Client: The site on this UspA-family nucleotide-binding universal stress protein from Clostridia poses a mixed chemical problem: a strand edge with backbone groups to pair, beside hydrophobic side chains bordered by charges.

The target is: MLSKLAEELLAKNQLEAVNTSIDRIILAVDGSAPAIEATKYAIGLAKRNSSEIIAIFVDPDGEDAVIPENEWELLAKKTKRVRYGLAGLKLAHKYGKAYCINVKLLLLSGNPVKQIINVAEKEGADLIITGDTGLTGIKRIALGSIAEAVVEASDVPVLVVKGRKIL

The starting 71-residue minibinder is: EEEEIEELLELVERLLKIWRKYKKKDGKVNLRMVFNWDDDDGDRAKLTAYLTNPGKRPVAVVEYTVNLFRR

Backbone model:
């Protein structure tokens, strides 16, 4: 069984001419270490596939909304969570620029799962990448439930990146 | 380090190809991948992939462990 599966994977990788384009990646960030790791993998995939990245931070406080870019700095001054999330967005943009990857930044508010799925559907995403610790840095949001809810509600594959422990 | 990342990215790409094949057969198949560094030893990484049909019996559950090469 296992050797047959390994043979199948090798054969399919060499022989299959399936359209495997990864054109658009949703990257959910919050400034946490797992999200930074997730950013690195999103950039790597985008470089390999000439993908565009849409980096998203969702502030869980407030109504579902898109936060206009001219309000980001003021909101970040008032809220540590938004400051960390905006830093995560800027880091994704910085990495993208270094590798000639187009990275679009969105700052949203409201339900993280709903907002991530809505953007993925609106933008026609091929993959969603996120870290496994809270998108806001607040431990009130269960890691598995966010990723699990996205998988349940979306037709888009999800890659969850766990952070390395920091001592 | 960069080579271990490339192996992971190639594995993700292969899983996406497999998912697209199952999606053509069953339009409700979802793919979830979880990457975890093994913090205990620091020499292993694990990628676990779940190919599932929400609200129905699982289509397939596939688990892979990727061992990092020693430097």
């Amino acid at each position: 069984m296992l050797s047959k599966l390994a043979e199948e994977l090798l054969a399919k990788n060499q022989l299959e001419a399936v359209n495997t384009s990864i054109d658009r990646i949703i990257l959910a960030v919050d400034g946490s270490a797992p999200a930074i790791e997730a950013t690195k993998y999103a950039i790597g995939l985008a470089k390999r596939n000439s993908s565009e990245i849409i980096a998203i931070f969702v502030d869980p406080d407030g109504e579902d909304a898109v936060i206009p870019e001219n309000e980001w700095e003021l909101l970040a001054k008032k809220t540590k969570r938004v400051r960390y999330g905006l830093a995560g967005l800027k880091l994704a943009h910085k990495y993208g620029k270094a590798y000639c990857i187009n990275v679009k930044l969105l700052l949203l508010s409201g339900n993280p799962v709903k907002q991530i799925i809505n953007v993925a559907e609106k933008e026609g995403a091929d993959l969603i990448i996120t870290g496994d610790t809270g998108l806001t840095g607040i431990k009130r949001i269960a890691l598995g439930s966010i990723a699990e809810a996205v998988v349940e509600a979306s037709d888009v594959p999800v890659l969850v990146v766990k952070g390395r422990k920091i001592l | 380090e960069e080579e271990e990342i490339e192996e992971l990215l190639e594995l993700v790409e292969r899983l996406l190809k497999i998912w697209r094949k199952y999606k053509k057969k069953d339009g409700k198949v979802n793919l979830r991948m979880v990457f975890n560094w093994d913090d205990d030893d620091g020499d292993r990484a694990k990628l676990t992939a779940y190919l599932t049909n929400p609200g129905k019996r699982p289509v397939a559950v596939v688990e892979y462990t990727v061992n990092l090469f020693r430097r």

Consultant: The binder's first strand pairs with target V158, V160 and K162, while its helix lies across target Y41, L45 and R48. All structures and binding effects here are computed, not measured. Each variant is made from, and compared with, the best design so far.

Client: Should I expect E13→S to leave binding intact, or change it?

Consultant: Change it, for the worse, in the prediction. On the binder's helix, E13 rests against target L45 and R48, forms a salt bridge with R48 and hydrogen-bonds to N49. Serine, short and uncharged, hardly reaches them.

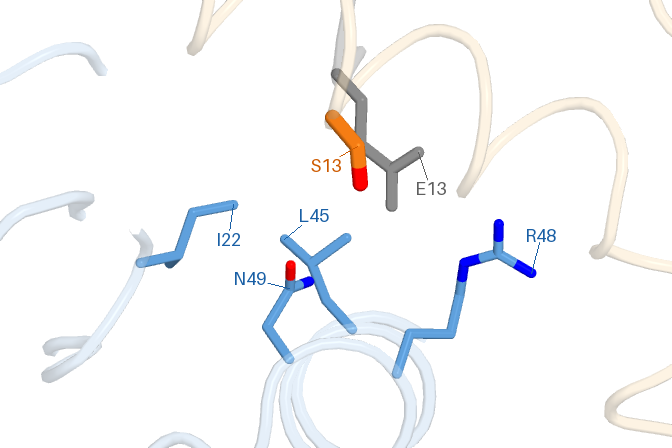
E13→S beside target I22, L45, R48 and N49, with the old side chain gray, the new one orange and target residues blue. Here and below, any dashes link polar atoms that lie close in one sampled model; the text follows the consensus of the predictions, so the two can differ.

Client: Is the E13→D variant predicted to bind more strongly?

Consultant: No, it is predicted to bind more weakly, and its placement is uncertain. Aspartate keeps the charge but is a carbon shorter, which suggests that reaching target R48 and N49 takes glutamate's length.

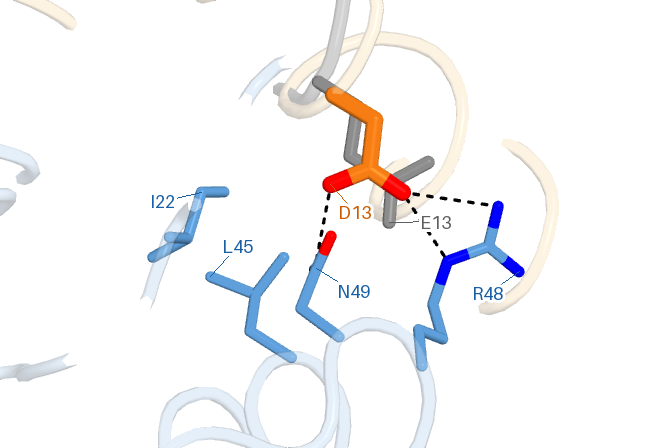
E13→D near target I22, L45, R48 and N49.

Client: Does the L31→D variant still hold onto the target as well as before?

Consultant: No, its modelled hold is far poorer. L31, on the binder's first strand, lies against target P157 and pairs its backbone with V158. The variant has no reliable bound structure, but burying a carboxylate there would probably be costly.

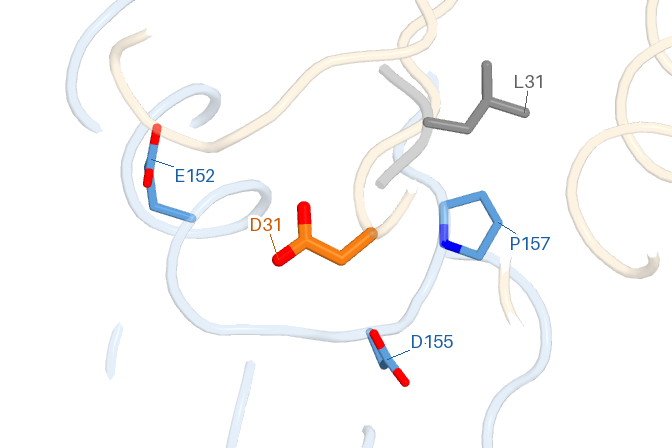
L31→D, overlaid on the earlier design's pose, with target E152, D155 and P157.

Client: Characterise the binding outcome of M33→R.

Consultant: Severely impaired binding is predicted. Binder M33 makes backbone hydrogen bonds with target V158 and V160, and its side chain meets L159. How the variant would sit is unclear; a charge in this hydrophobic spot may disrupt the strand pairing.

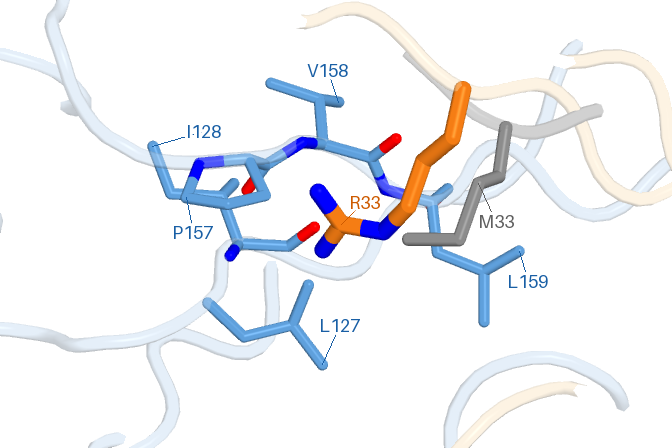
M33→R, overlaid on the earlier design's pose, with target L127, I128, P157, V158 and L159.

Client: Any binding penalty from W19→M?

Consultant: Yes, a large computed penalty, with no dependable pose. W19 on the binder's helix covers target P157. Aromatic rings stack well against proline, and methionine, though hydrophobic, presumably cannot replace that broad face.

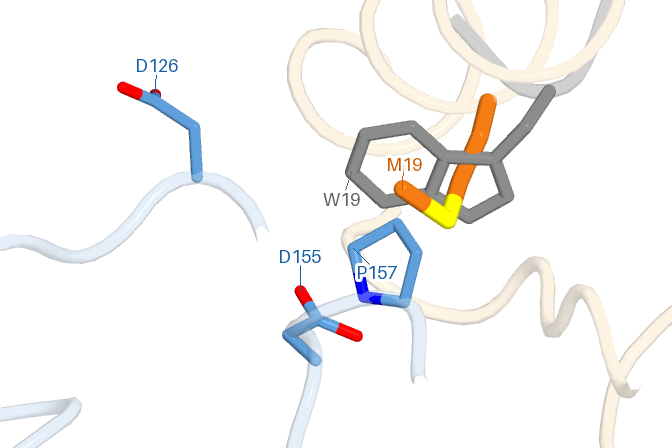
W19→M, overlaid on the earlier design's pose, with target D126, D155 and P157.

Client: Would E13→N leave binding intact, or change it?

Consultant: The expected change is for the worse. Asparagine keeps the hydrogen bond to target N49 but loses the R48 salt bridge and the packing against L45 and R48. Position 13 seems to need length and charge together.

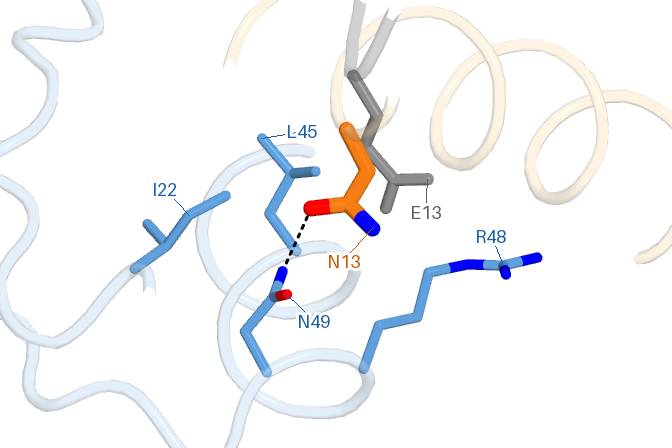
E13→N among target I22, L45, R48 and N49.

Client: Is R32→E predicted to strengthen binding?

Consultant: No, predicted binding is far weaker, and the variant cannot be placed with confidence. R32, on the binder's pairing strand, touches target V151. Repulsion from nearby target E148 is one possible explanation.

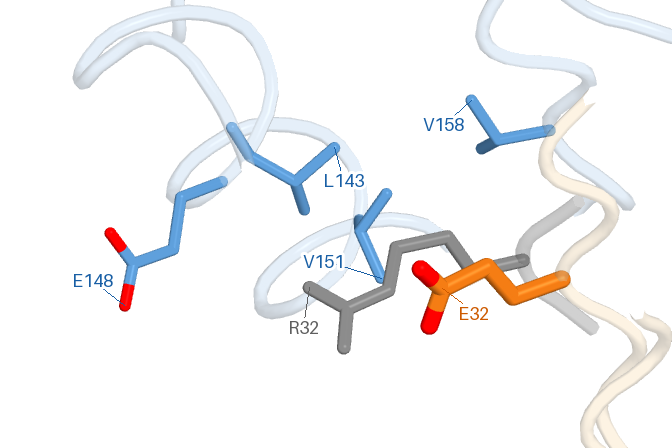
R32→E with target L143, E148, V151 and V158.

Client: Does the R32→H variant hold on as well as before?

Consultant: Yes, and even better in the model, so H32 is carried forward. Histidine keeps contact with target V151 and adds V158, although binder K17 loses touch with target T20. Positive charge is apparently unnecessary, and a compact, largely neutral ring may suit these valines better than arginine or glutamate does.

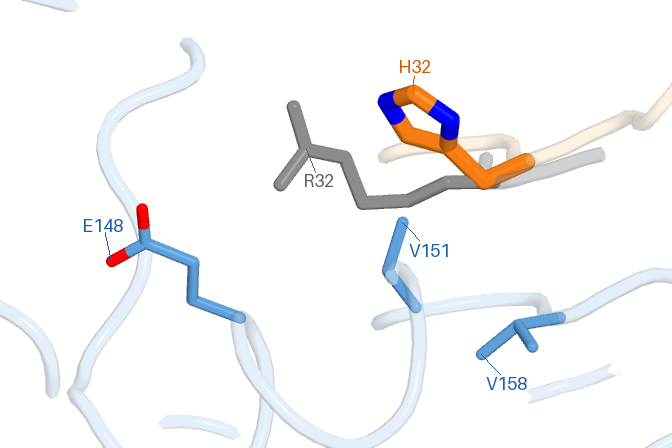
R32→H with target E148, V151 and V158.

Client: How would you characterise I18→V?

Consultant: Essentially unchanged predicted binding, so I18 stays. This binder helix residue touches target E8 and L9, whereas valine touches L9 and L15. Packing of binder E13 against target R48, and of binder K17 against target V18, disappears without evident net cost.

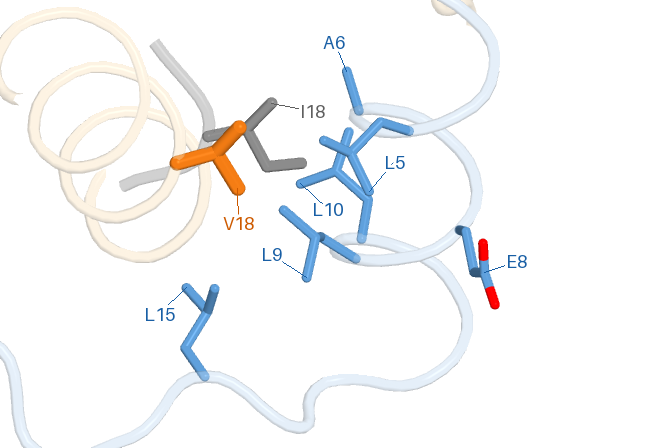
I18→V beside target L5, A6, E8, L9, L10 and L15.

Client: Any penalty from M33→R with H32 in place?

Consultant: Yes, again a large predicted one, with no trustworthy pose. Methionine still lies against target L159 in the best design so far, and the neighbouring histidine apparently makes that spot no more hospitable to arginine.

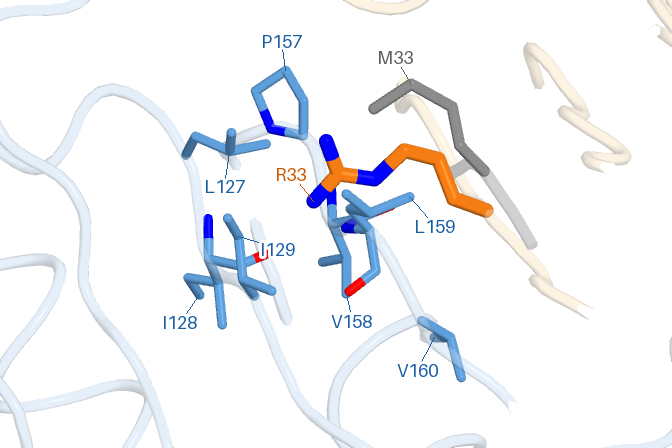
M33→R, overlaid on the earlier design's pose, with target L127 to I129 and P157 to V160.

Client: Should I expect I5→F to preserve binding, or change it?

Consultant: Change it, for the better, by the prediction, and F5 joins H32 in the best design so far. In this loop near the binder's N-terminus, both side chains contact target Y41. An aromatic ring may fit the tyrosine better, though the contacts alone do not explain the gain.

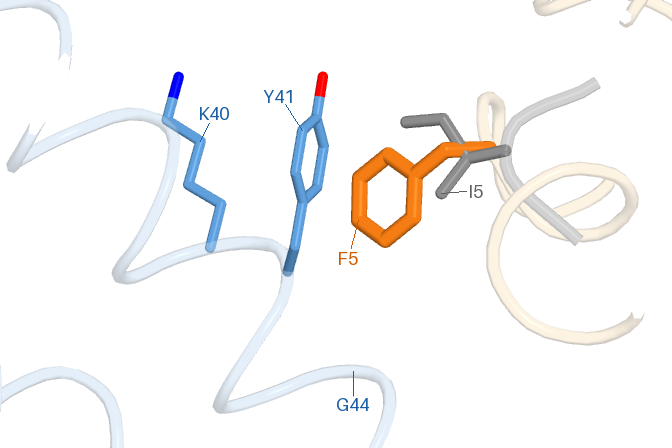
I5→F next to target K40, Y41 and G44.

Client: Is the L8→I variant predicted to bind more strongly?

Consultant: No, it comes out weaker in the model. Either residue on the binder's helix meets target Y41, and binder F5 even gains contact with target G44. The cause is unclear, but isoleucine's branch near the backbone generally suits helices less well.

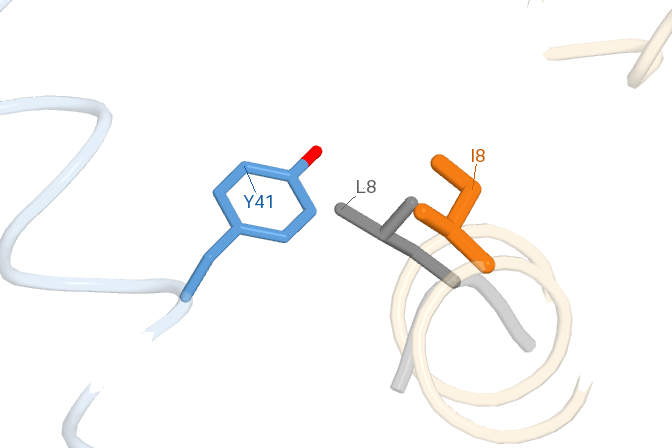
L8→I next to target Y41.

Client: Does the N36→I variant keep its hold on the target?

Consultant: No, it is expected to hold less well. Like N36 on the binder's strand, isoleucine touches target K162, and it adds R140. Binder K17 and R20 also gain packing against target T20. However, binder W37 loses its contact with target E37 and its hydrogen bond to the K162 backbone, which may outweigh those additions.

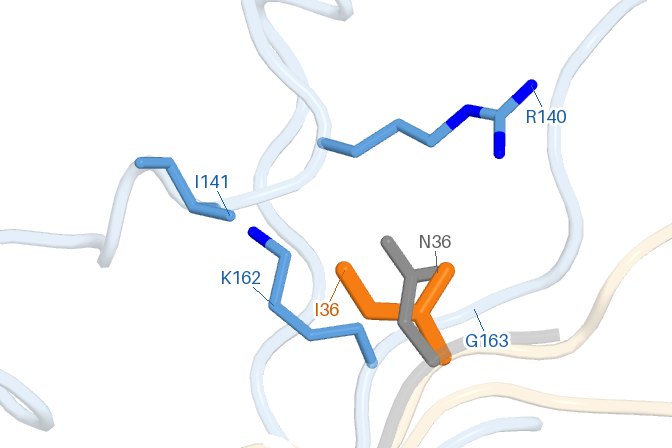
N36→I with target R140, I141, K162 and G163.

Client: Characterise the outcome of I18→L.

Consultant: Computed binding is about the same, so I18 remains. Isoleucine here touches target L9, while leucine spreads to L5 and E8 too. Taken with valine, this suggests that various aliphatic side chains reaching L9 will serve.

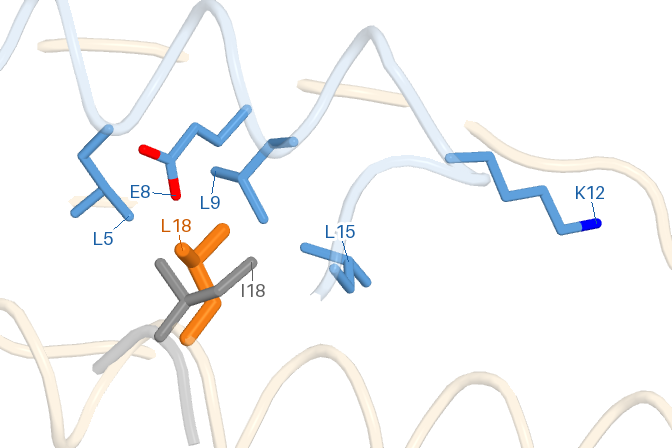
I18→L beside target L5, E8, L9, K12 and L15.

Client: Any binding penalty from N36→D?

Consultant: None predicted, and no bonus either, so N36 stays. Aspartate retains the contact with target K162 and forms a salt bridge with R140. The cost of stripping water from both charges may cancel their attraction.

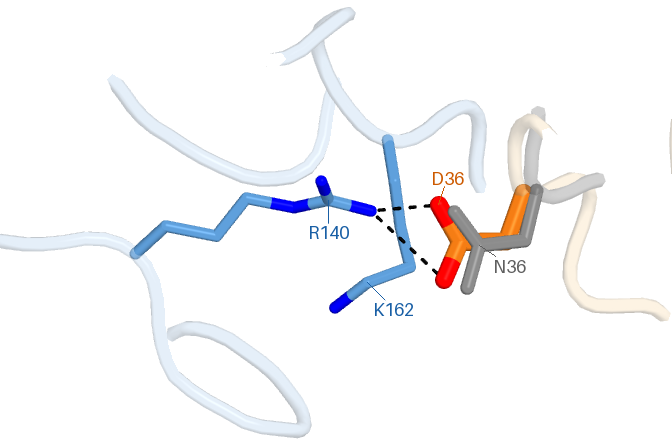
N36→D with target R140 and K162.

Client: Should N30→R leave binding intact, or change it?

Consultant: The modelled change is for the better, and R30 is kept. On the binder's first strand, N30 only grazes target S154 and D155. Arginine forms a salt bridge with D155 and hydrogen-bonds to the backbone of target E152. Its reach and charge probably explain the gain, despite binder V59 losing contact with target L2.

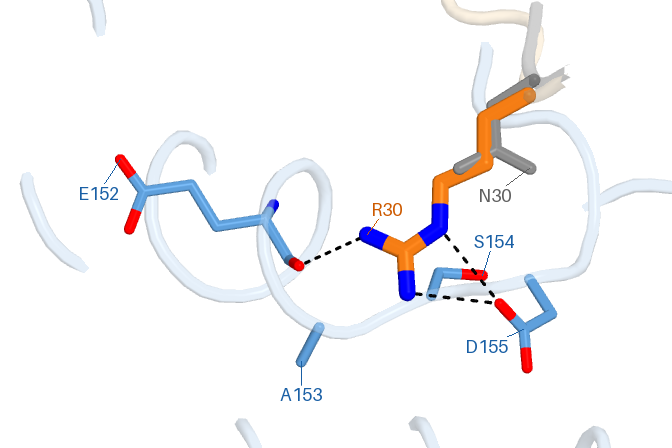
N30→R with target E152, A153, S154 and D155.

Client: Which design is best overall?

Consultant: The one carrying I5→F + N30→R + R32→H. It is predicted to bind far better than the start, with a confidently modelled interface.

Its sequence is: EEEEFEELLELVERLLKIWRKYKKKDGKVRLHMVFNWDDDDGDRAKLTAYLTNPGKRPVAVVEYTVNLFRR

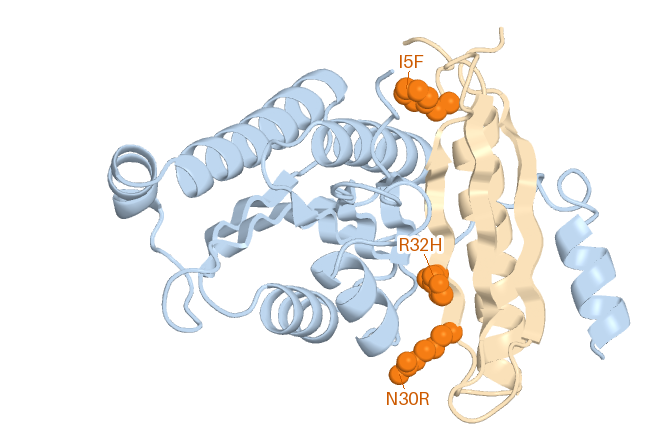
The whole final complex, with the target pale blue, the binder pale orange and the side chains of I5→F + N30→R + R32→H as orange spheres.

Client: What does this target want from a binder?

Consultant: The predictions favor a strand that pairs with target V158, V160 and K162 through binder L31, M33 and F35. They favor hydrophobic side chains at 31 and 33 against target P157 and L159, with tryptophan at 19 also covering P157. Around that core, they prefer phenylalanine at 5 and leucine at 8 against target Y41, and histidine at 32 against target V151 and V158. Long charged side chains suit the borders: glutamate at 13 for target R48, and arginine at 30 for target D155.

Binder position 18 tolerates valine or leucine, and 36 accepts aspartate but fares worse with isoleucine, so extra contacts do not guarantee better predicted binding. The computed penalties argue against shortening E13 or swapping L8 for isoleucine, and most strongly against aspartate at 31, glutamate at 32, arginine at 33 and methionine at 19.